# Mutations in a minibinder against a DUF3467 domain-containing protein

The binding site on this DUF3467 domain-containing protein from Methanomicrobia mixes acidic side chains with valines, aromatic rings and exposed backbone. A binder had to cover the nonpolar groups without leaving nearby polar ones buried and unpaired. All structures and outcomes here were computed, and none was measured.

Target sequence: MHSPMEHIARPKFVVRKHPEFKRFYSSGVFGGHTPYEFKMIVYQEGYEDVSEDTVTGKEPPVILRELQAEITMSPEQAKALLSWLDRHIKAFEKQFGTIPTPPVREDEPAKAPEGMYG

Starting 78-residue binder: DDDDDDDNDRAFKRSLRVFLKFKRLLRKFLRRIRRRGASPEDLRIAARQKALFKRMFDNVNRLAKAQGYSLSEDMLKL

This is the structural model for those sequences.
Amino acid sequence: MHSPMEHIARPKFVVRKHPEFKRFYSSGVFGGHTPYEFKMIVYQEGYEDVSEDTVTGKEPPVILRELQAEITMSPEQAKALLSWLDRHIKAFEKQFGTIPTPPVREDEPAKAPEGMYG
Amino acid sequence: DDDDDDDNDRAFKRSLRVFLKFKRLLRKFLRRIRRRGASPEDLRIAARQKALFKRMFDNVNRLAKAQGYSLSEDMLKL
């Protein structure tokens, strides 16, 4: 990578919230990539409405994964996101202790829902 | 401040409603098998459904923690 032109004035950065800025809890992501993009679809999961059959064991519980946002980024930005997350996880663990490895969910679907990458 | 929390609040309220409904139905089921004399199969089902109940609580509690507080473990009383 070539050196930037550092003796030229740097741009001014302005930060503001988009008018439709949203907050949501992430339970996980679906996604994948092509040579040109990474796609990350954030979902929140919870138990679907229950019935007496659910409680008595006649029917299994249903987990709803509600899609909250789709984020498309360049491969370079995906790599930057990985680095950012790694730094923050390491800082968190230094301050608060090791994050337990999440348990493996044996009933996890093998594939993402139809119409999504990977 | 208020616009930022709308989707988290809705997710929490939905999950809490489902948890409380499951709790009510589970208490009813446990009382029913106790009255009639729980079979070994009834006891196995009860244990499995109590474990599910705990997992549902943990799910709602994660949503509460995302909003800055924890649910009381008293909610697990059956």

Two binder helices formed the interface. Each trial applied mutations to the parent, meaning the best design at that point.

## Helix 1 and its polar and nonpolar partners

Trial 1 was L25W+R32Y. Binder Leu25 had packed against target Ser51, Glu52 and Val55, while Arg32 had formed a salt bridge with that glutamate. Swapping in the pair was predicted to make a far weaker binder, and the parent was kept. The variant could not be placed reliably, so contacts offered no explanation, although tryptophan may have been too bulky for the leucine's space.

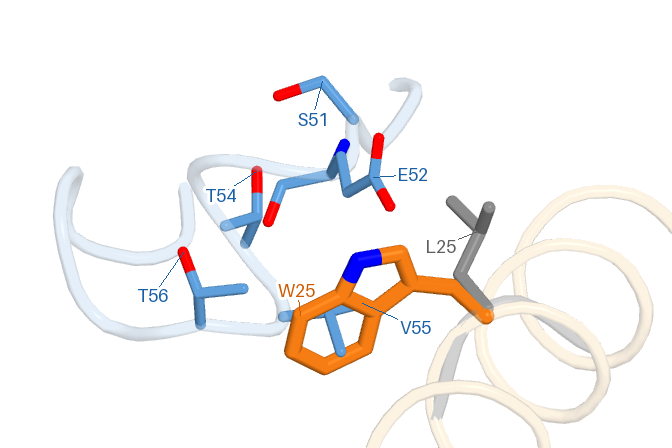
L25W, with the variant laid onto the parent's pose near target Glu52 and Val55; old side chains are gray, new ones orange and target residues blue. The close-ups each come from a single predicted structure, whose polar contacts are dashed; only those that persist from model to model count as bonds in the text.

Trial 2 was D7V+R32S. Binder Asp7 had only grazed target Arg23, and Arg32 had paired with target Glu52. The mutations left the predicted hold about as it was and were not adopted. Val7 brushed target Phe24 and Gln68, while Ser32 found no lasting partner. The lost salt bridge seemed dispensable, perhaps because binder Lys28 also paired with Glu52.

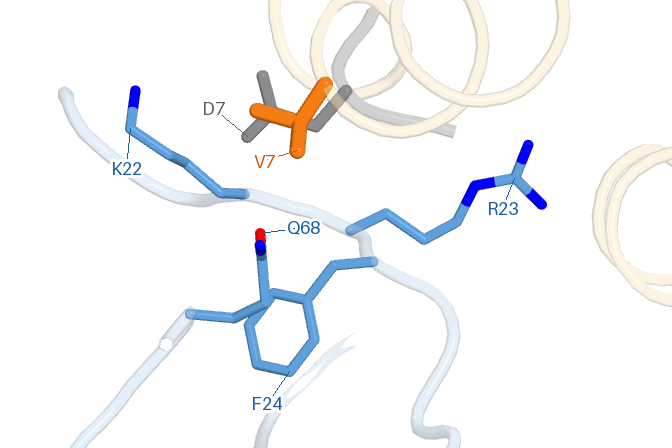
D7V beside target Lys22, Arg23, Phe24 and Gln68.

Trial 3 was A11G+K21R. Binder Ala11 had lightly touched target Gln44. Lys21 had formed a salt bridge with target Asp49, and both packed on Val50 and hydrogen-bonded to its backbone. Computed affinity held steady, so the parent stayed. Gly11 remained marginal and Arg21 kept only the packing. A new salt bridge between binder Arg14 and target Glu48 may have offset the losses.

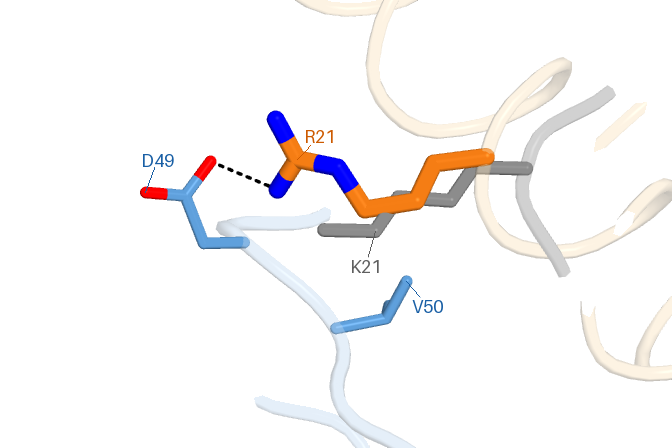
K21R beside target Asp49 and Val50.

## Contacts across both helices

Trial 4 was R14L+L63M. Binder Arg14 had paired with target Glu66, and Leu63, in helix 2, had rested on target Tyr25. The pair was classed as neutral for predicted affinity and was not retained. Leu14 made no consistent contact, Met63 packed on target Gln44, and binder Ala66 reached target Phe24. These new contacts may have compensated for the salt bridge, or it may have contributed little.

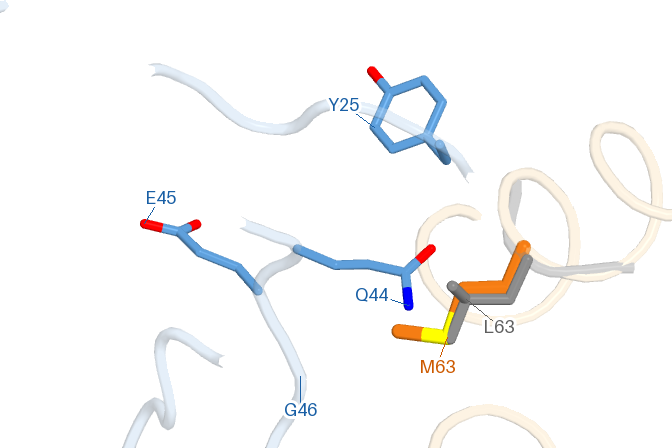
L63M near target Tyr25 and Gln44, with the parent laid onto the new pose.

Trial 5 was F22Y+L63S. Binder Phe22 had covered target Val50, Thr54 and Val55, and Leu63 had contacted target Tyr25. The variant brought neither gain nor loss in modelled binding and was set aside. Tyr22 preserved all three contacts, probably because it kept the six-membered aromatic ring. Ser63 hydrogen-bonded to target Gln44, suggesting that this position could accept a polar group.

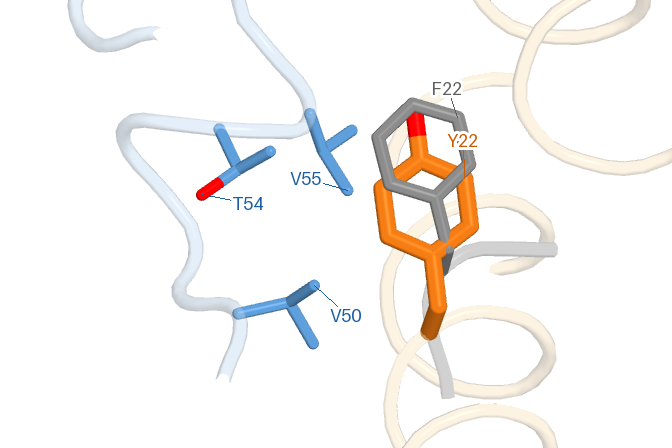
F22Y against target Val50, Thr54 and Val55.

Trial 6 was D4S+L52D. Binder Asp4 had paired with target Lys17 and packed on Arg23, while Leu52 had lain against target Tyr47 and Pro61. The substitutions were expected to give a weaker binder and were discarded. Both new residues made only glancing contact, and binder Phe22 lost target Thr54. A carboxylate was probably a poor replacement for leucine beside two nonpolar rings, although the missing Asp4 contacts could also have mattered.

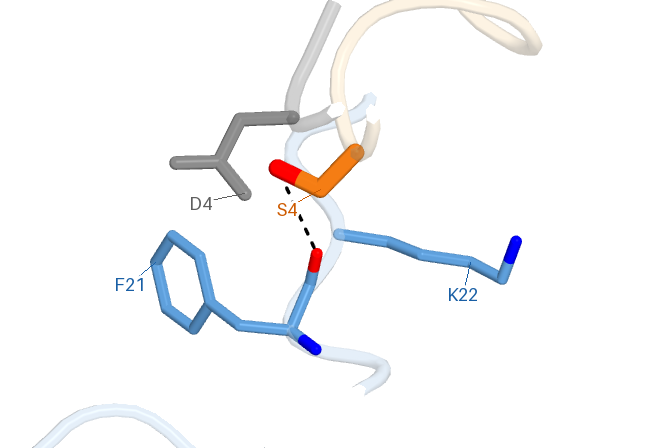
D4S near target Phe21 and Lys22, with the parent laid onto the new pose.

Trial 7 was K28R+R32Y. Binder Lys28 and Arg32 had both formed salt bridges with target Glu52. The modelled hold was essentially unchanged, and the parent remained. Arg28 maintained its bridge and Tyr32 had no stable contact, so one positive partner appeared sufficient. Tolerance of R32Y here also pointed to L25W as the likelier cause of the large drop in trial 1.

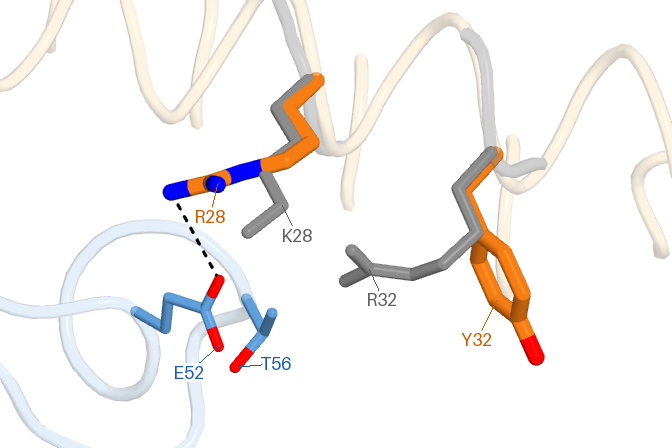
K28R+R32Y near target Glu52 and Thr56.

## The target's Arg23–Tyr25 loop and neighboring strands

Trial 8 was A11K+A66F. Binder Ala11 had grazed target Gln44, and Ala66 had packed on target Tyr25. Predicted affinity improved, and the variant became the parent. Lys11 formed a salt bridge with target Glu66 and a hydrogen bond with Gln68. Phe66 spread over target Arg23, Phe24 and Tyr25, and its backbone hydrogen-bonded to Arg23. Both larger side chains plausibly reached surface that alanine could not, but their contributions were not separated.

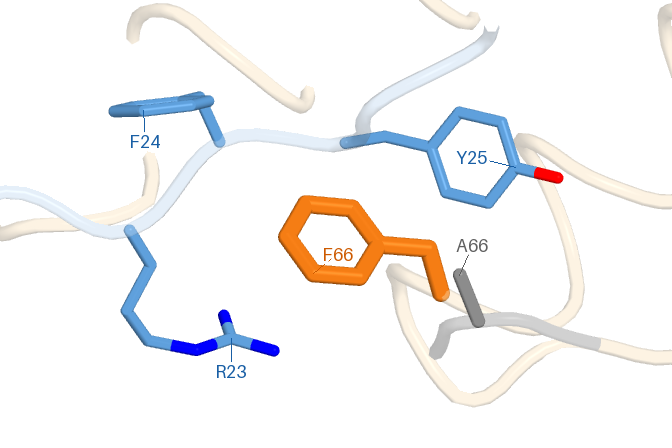
A66F against target Arg23, Phe24 and Tyr25.

## The target surface from Gln44 to Thr56

Trial 9 was F22H+L63V. Binder Phe22 had spanned target Val50, Thr54 and Val55, and Leu63 had packed on target Tyr25 and Gln44. The pair was classed as lowering predicted affinity and was rejected. His22 lost Thr54, Val63 scarcely reached either partner, and binder Gln49 lost its hydrogen bond to the target Val55 backbone. The smaller, more polar histidine ring probably covered the patch less well, though the shorter valine may have shared responsibility.

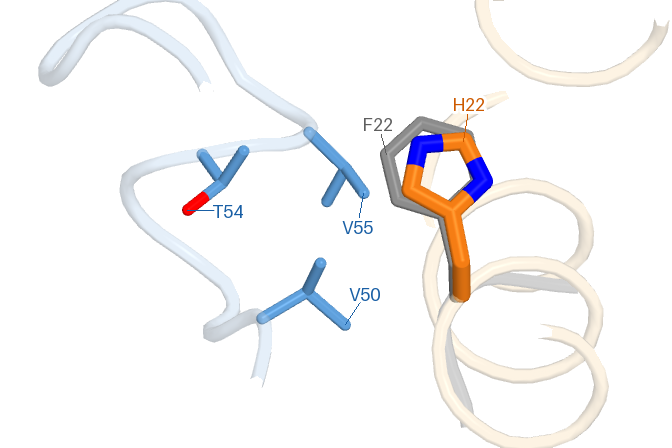
F22H beside target Val50, Thr54 and Val55.

Trial 10 was F22M+N59W. Binder Phe22 had occupied the same patch, while Asn59 had hydrogen-bonded to the target Glu45 backbone and packed on Tyr47. The variant was dropped, being predicted to bind worse. Met22 missed target Thr54, and Trp59 lay on target Glu45 and Gly46, losing both original interactions. Binder Gln49 also lost its hydrogen bonds to target Thr54 and Val55. Either the flexible methionine or the bulky tryptophan could have disturbed the fit.

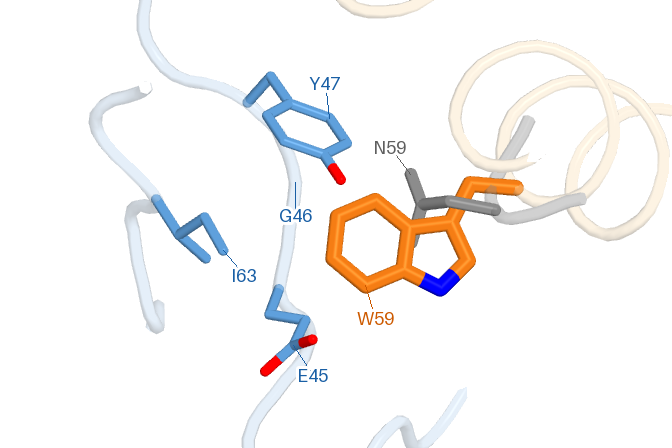
N59W near target Glu45, Gly46, Tyr47 and Ile63.

Trial 11 was K21N+R55F. Binder Lys21 had engaged target Asp49 and Val50, whereas Arg55 had only skimmed target Tyr47. Introducing both gave a weaker binder in the model, and neither was kept. Asn21 retained the Val50 contacts without the salt bridge, and Phe55 gained no real packing. Because Arg21 had lost that bridge harmlessly in trial 3, its absence seemed an incomplete explanation. Removing two positive charges near an acidic surface may have mattered more.

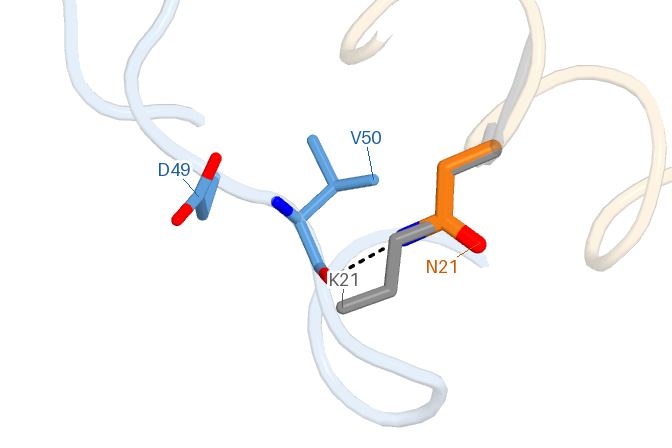
K21N beside target Asp49 and Val50.

Trial 12 was S15Q+N59H. Binder Ser15 had lacked a consistent partner, and Asn59 had contacted the target Glu45 backbone and Tyr47. The mutations tightened the predicted hold, and both were carried forward. Gln15 packed on target Gly46 and hydrogen-bonded to the Tyr47 backbone. His59 packed on Tyr47 without the Glu45 bond, while binder Val18 shifted from target Tyr47 and Asp49 to Val50. Glutamine's longer reach to the strand was a plausible source of the gain, but it was not tested alone.

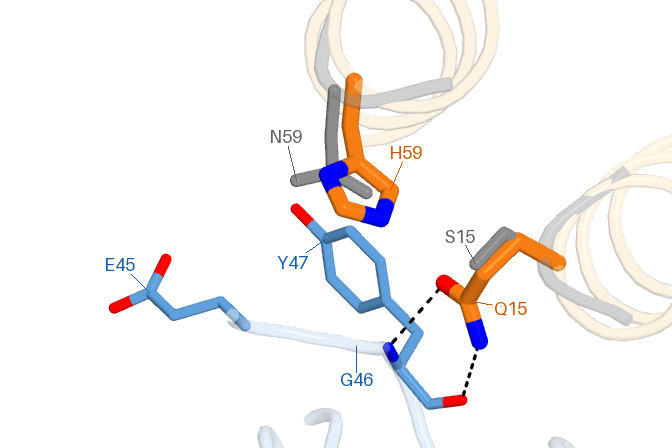
S15Q+N59H along target Glu45, Gly46 and Tyr47.

Trial 13 was F22K+F29T. Binder Phe22 had covered target Val50, Thr54 and Val55, and Phe29 had rested on target Thr56. Computed affinity declined sharply, so the parent was retained. Lys22 kept only Val55, Thr29 hardly touched the target, and binder Leu26 and Gln49 lost contacts with Val55. Replacing two aromatic rings with polar side chains probably stripped much of the cover from this nonpolar patch.

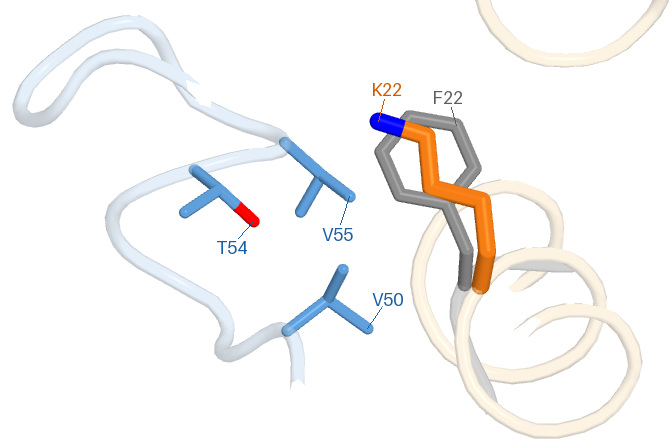
F22K beside target Val50, Thr54 and Val55.

Trial 14 was Q15Y+V18L. Binder Gln15 had contacted target Gly46 and the Tyr47 backbone, and Val18 had packed on target Val50. The pair was classed as strongly reducing predicted affinity and was discarded. Both new residues kept their packing partners, but the Tyr47 hydrogen bond disappeared and binder Phe22 lost target Thr54. Crowding by the larger side chains was possible, though the modest contact changes did not fully explain so large a drop.

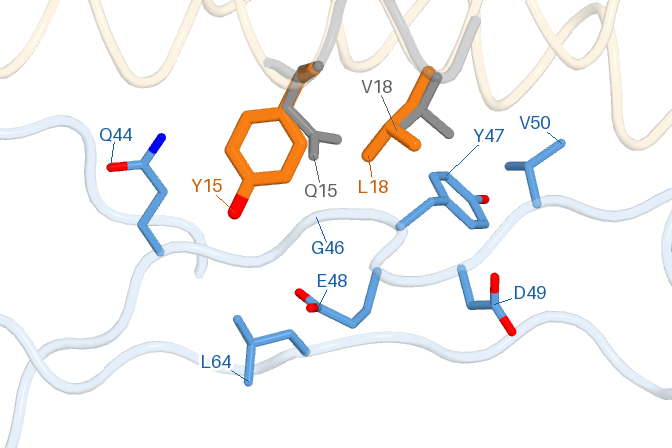
Q15Y+V18L along target Gly46, Tyr47, Glu48, Asp49 and Val50.

## The start of helix 1 and the middle of helix 2

Trial 15 was D4H+R55A. Binder Asp4 had packed on target Lys22, and Arg55 had brushed target Tyr47. The variant showed no clear gain or loss in predicted binding and was not adopted. His4 had no lasting contact and Ala55 stayed marginal, suggesting that both positions were peripheral. In hindsight, this made L52D the likelier liability in trial 6, although the parents differed.

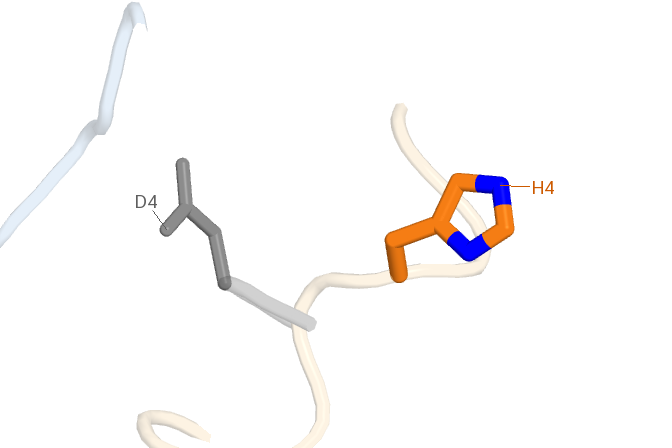
D4H, with the parent laid onto the new pose and no target residue close enough to be drawn.

Trial 16 was D7E+V60A. Neither binder Asp7 nor Val60 had made steady contact with the target. The substitutions were predicted to give an equally good binder, and the parent stood. Neither new residue engaged the target, which probably explained the tolerance, and a few contacts gained elsewhere brought no evident benefit.

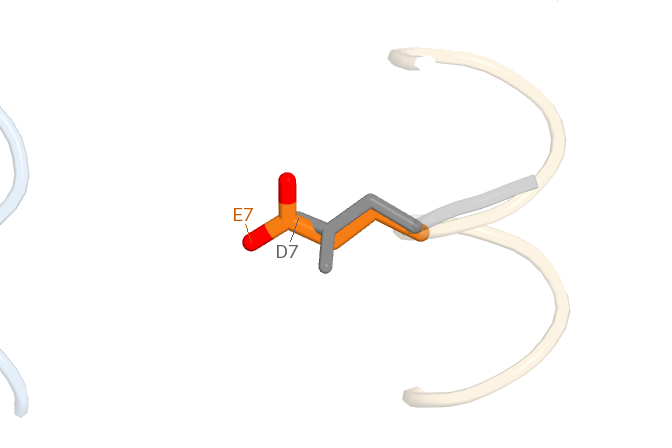
D7E, with no target residue close enough to be drawn.

## The final complex

The best design came from trial 12 and carried A11K+S15Q+N59H+A66F. It was predicted to bind far better than the starting design, with a confidently modelled interface.

Final sequence: DDDDDDDNDRKFKRQLRVFLKFKRLLRKFLRRIRRRGASPEDLRIAARQKALFKRMFDHVNRLAKFQGYSLSEDMLKL

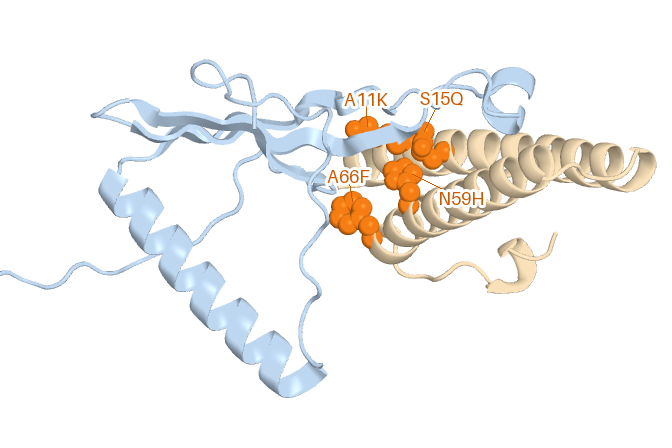
The final complex, with the target pale blue, the binder pale orange and side chains that differ from the start shown as orange spheres.

## What the target wants from a binder

The predictions favored nonpolar cover over target Val50, Thr54, Val55 and Thr56, supplied by binder Val18, Phe22, Leu25, Leu26 and Phe29, with Gln49 hydrogen-bonding to the adjacent backbone. Position 22 did best with phenylalanine or tyrosine. On helix 2, Leu52 on target Pro61 and Met56 on target Tyr47 extended the packing.

The predicted gains came from two pairs. Binder Lys11 reached target Glu66 and Gln68 while Phe66 covered the target's Arg23–Tyr25 loop. Binder Gln15 bonded to the target Tyr47 backbone while His59 packed on that residue. Binder Lys21 and Lys28 supplied positive partners for target Asp49 and Glu52, whereas binder positions 7, 32 and 60 appeared permissive.

The predictions disfavored tryptophan at binder position 25 or 59, aspartate at 52, histidine, methionine or lysine at 22, enlarging 15 and 18 together, and combining Asn21 with Phe55. Because every trial changed two residues, each warning about a single position remained an inference.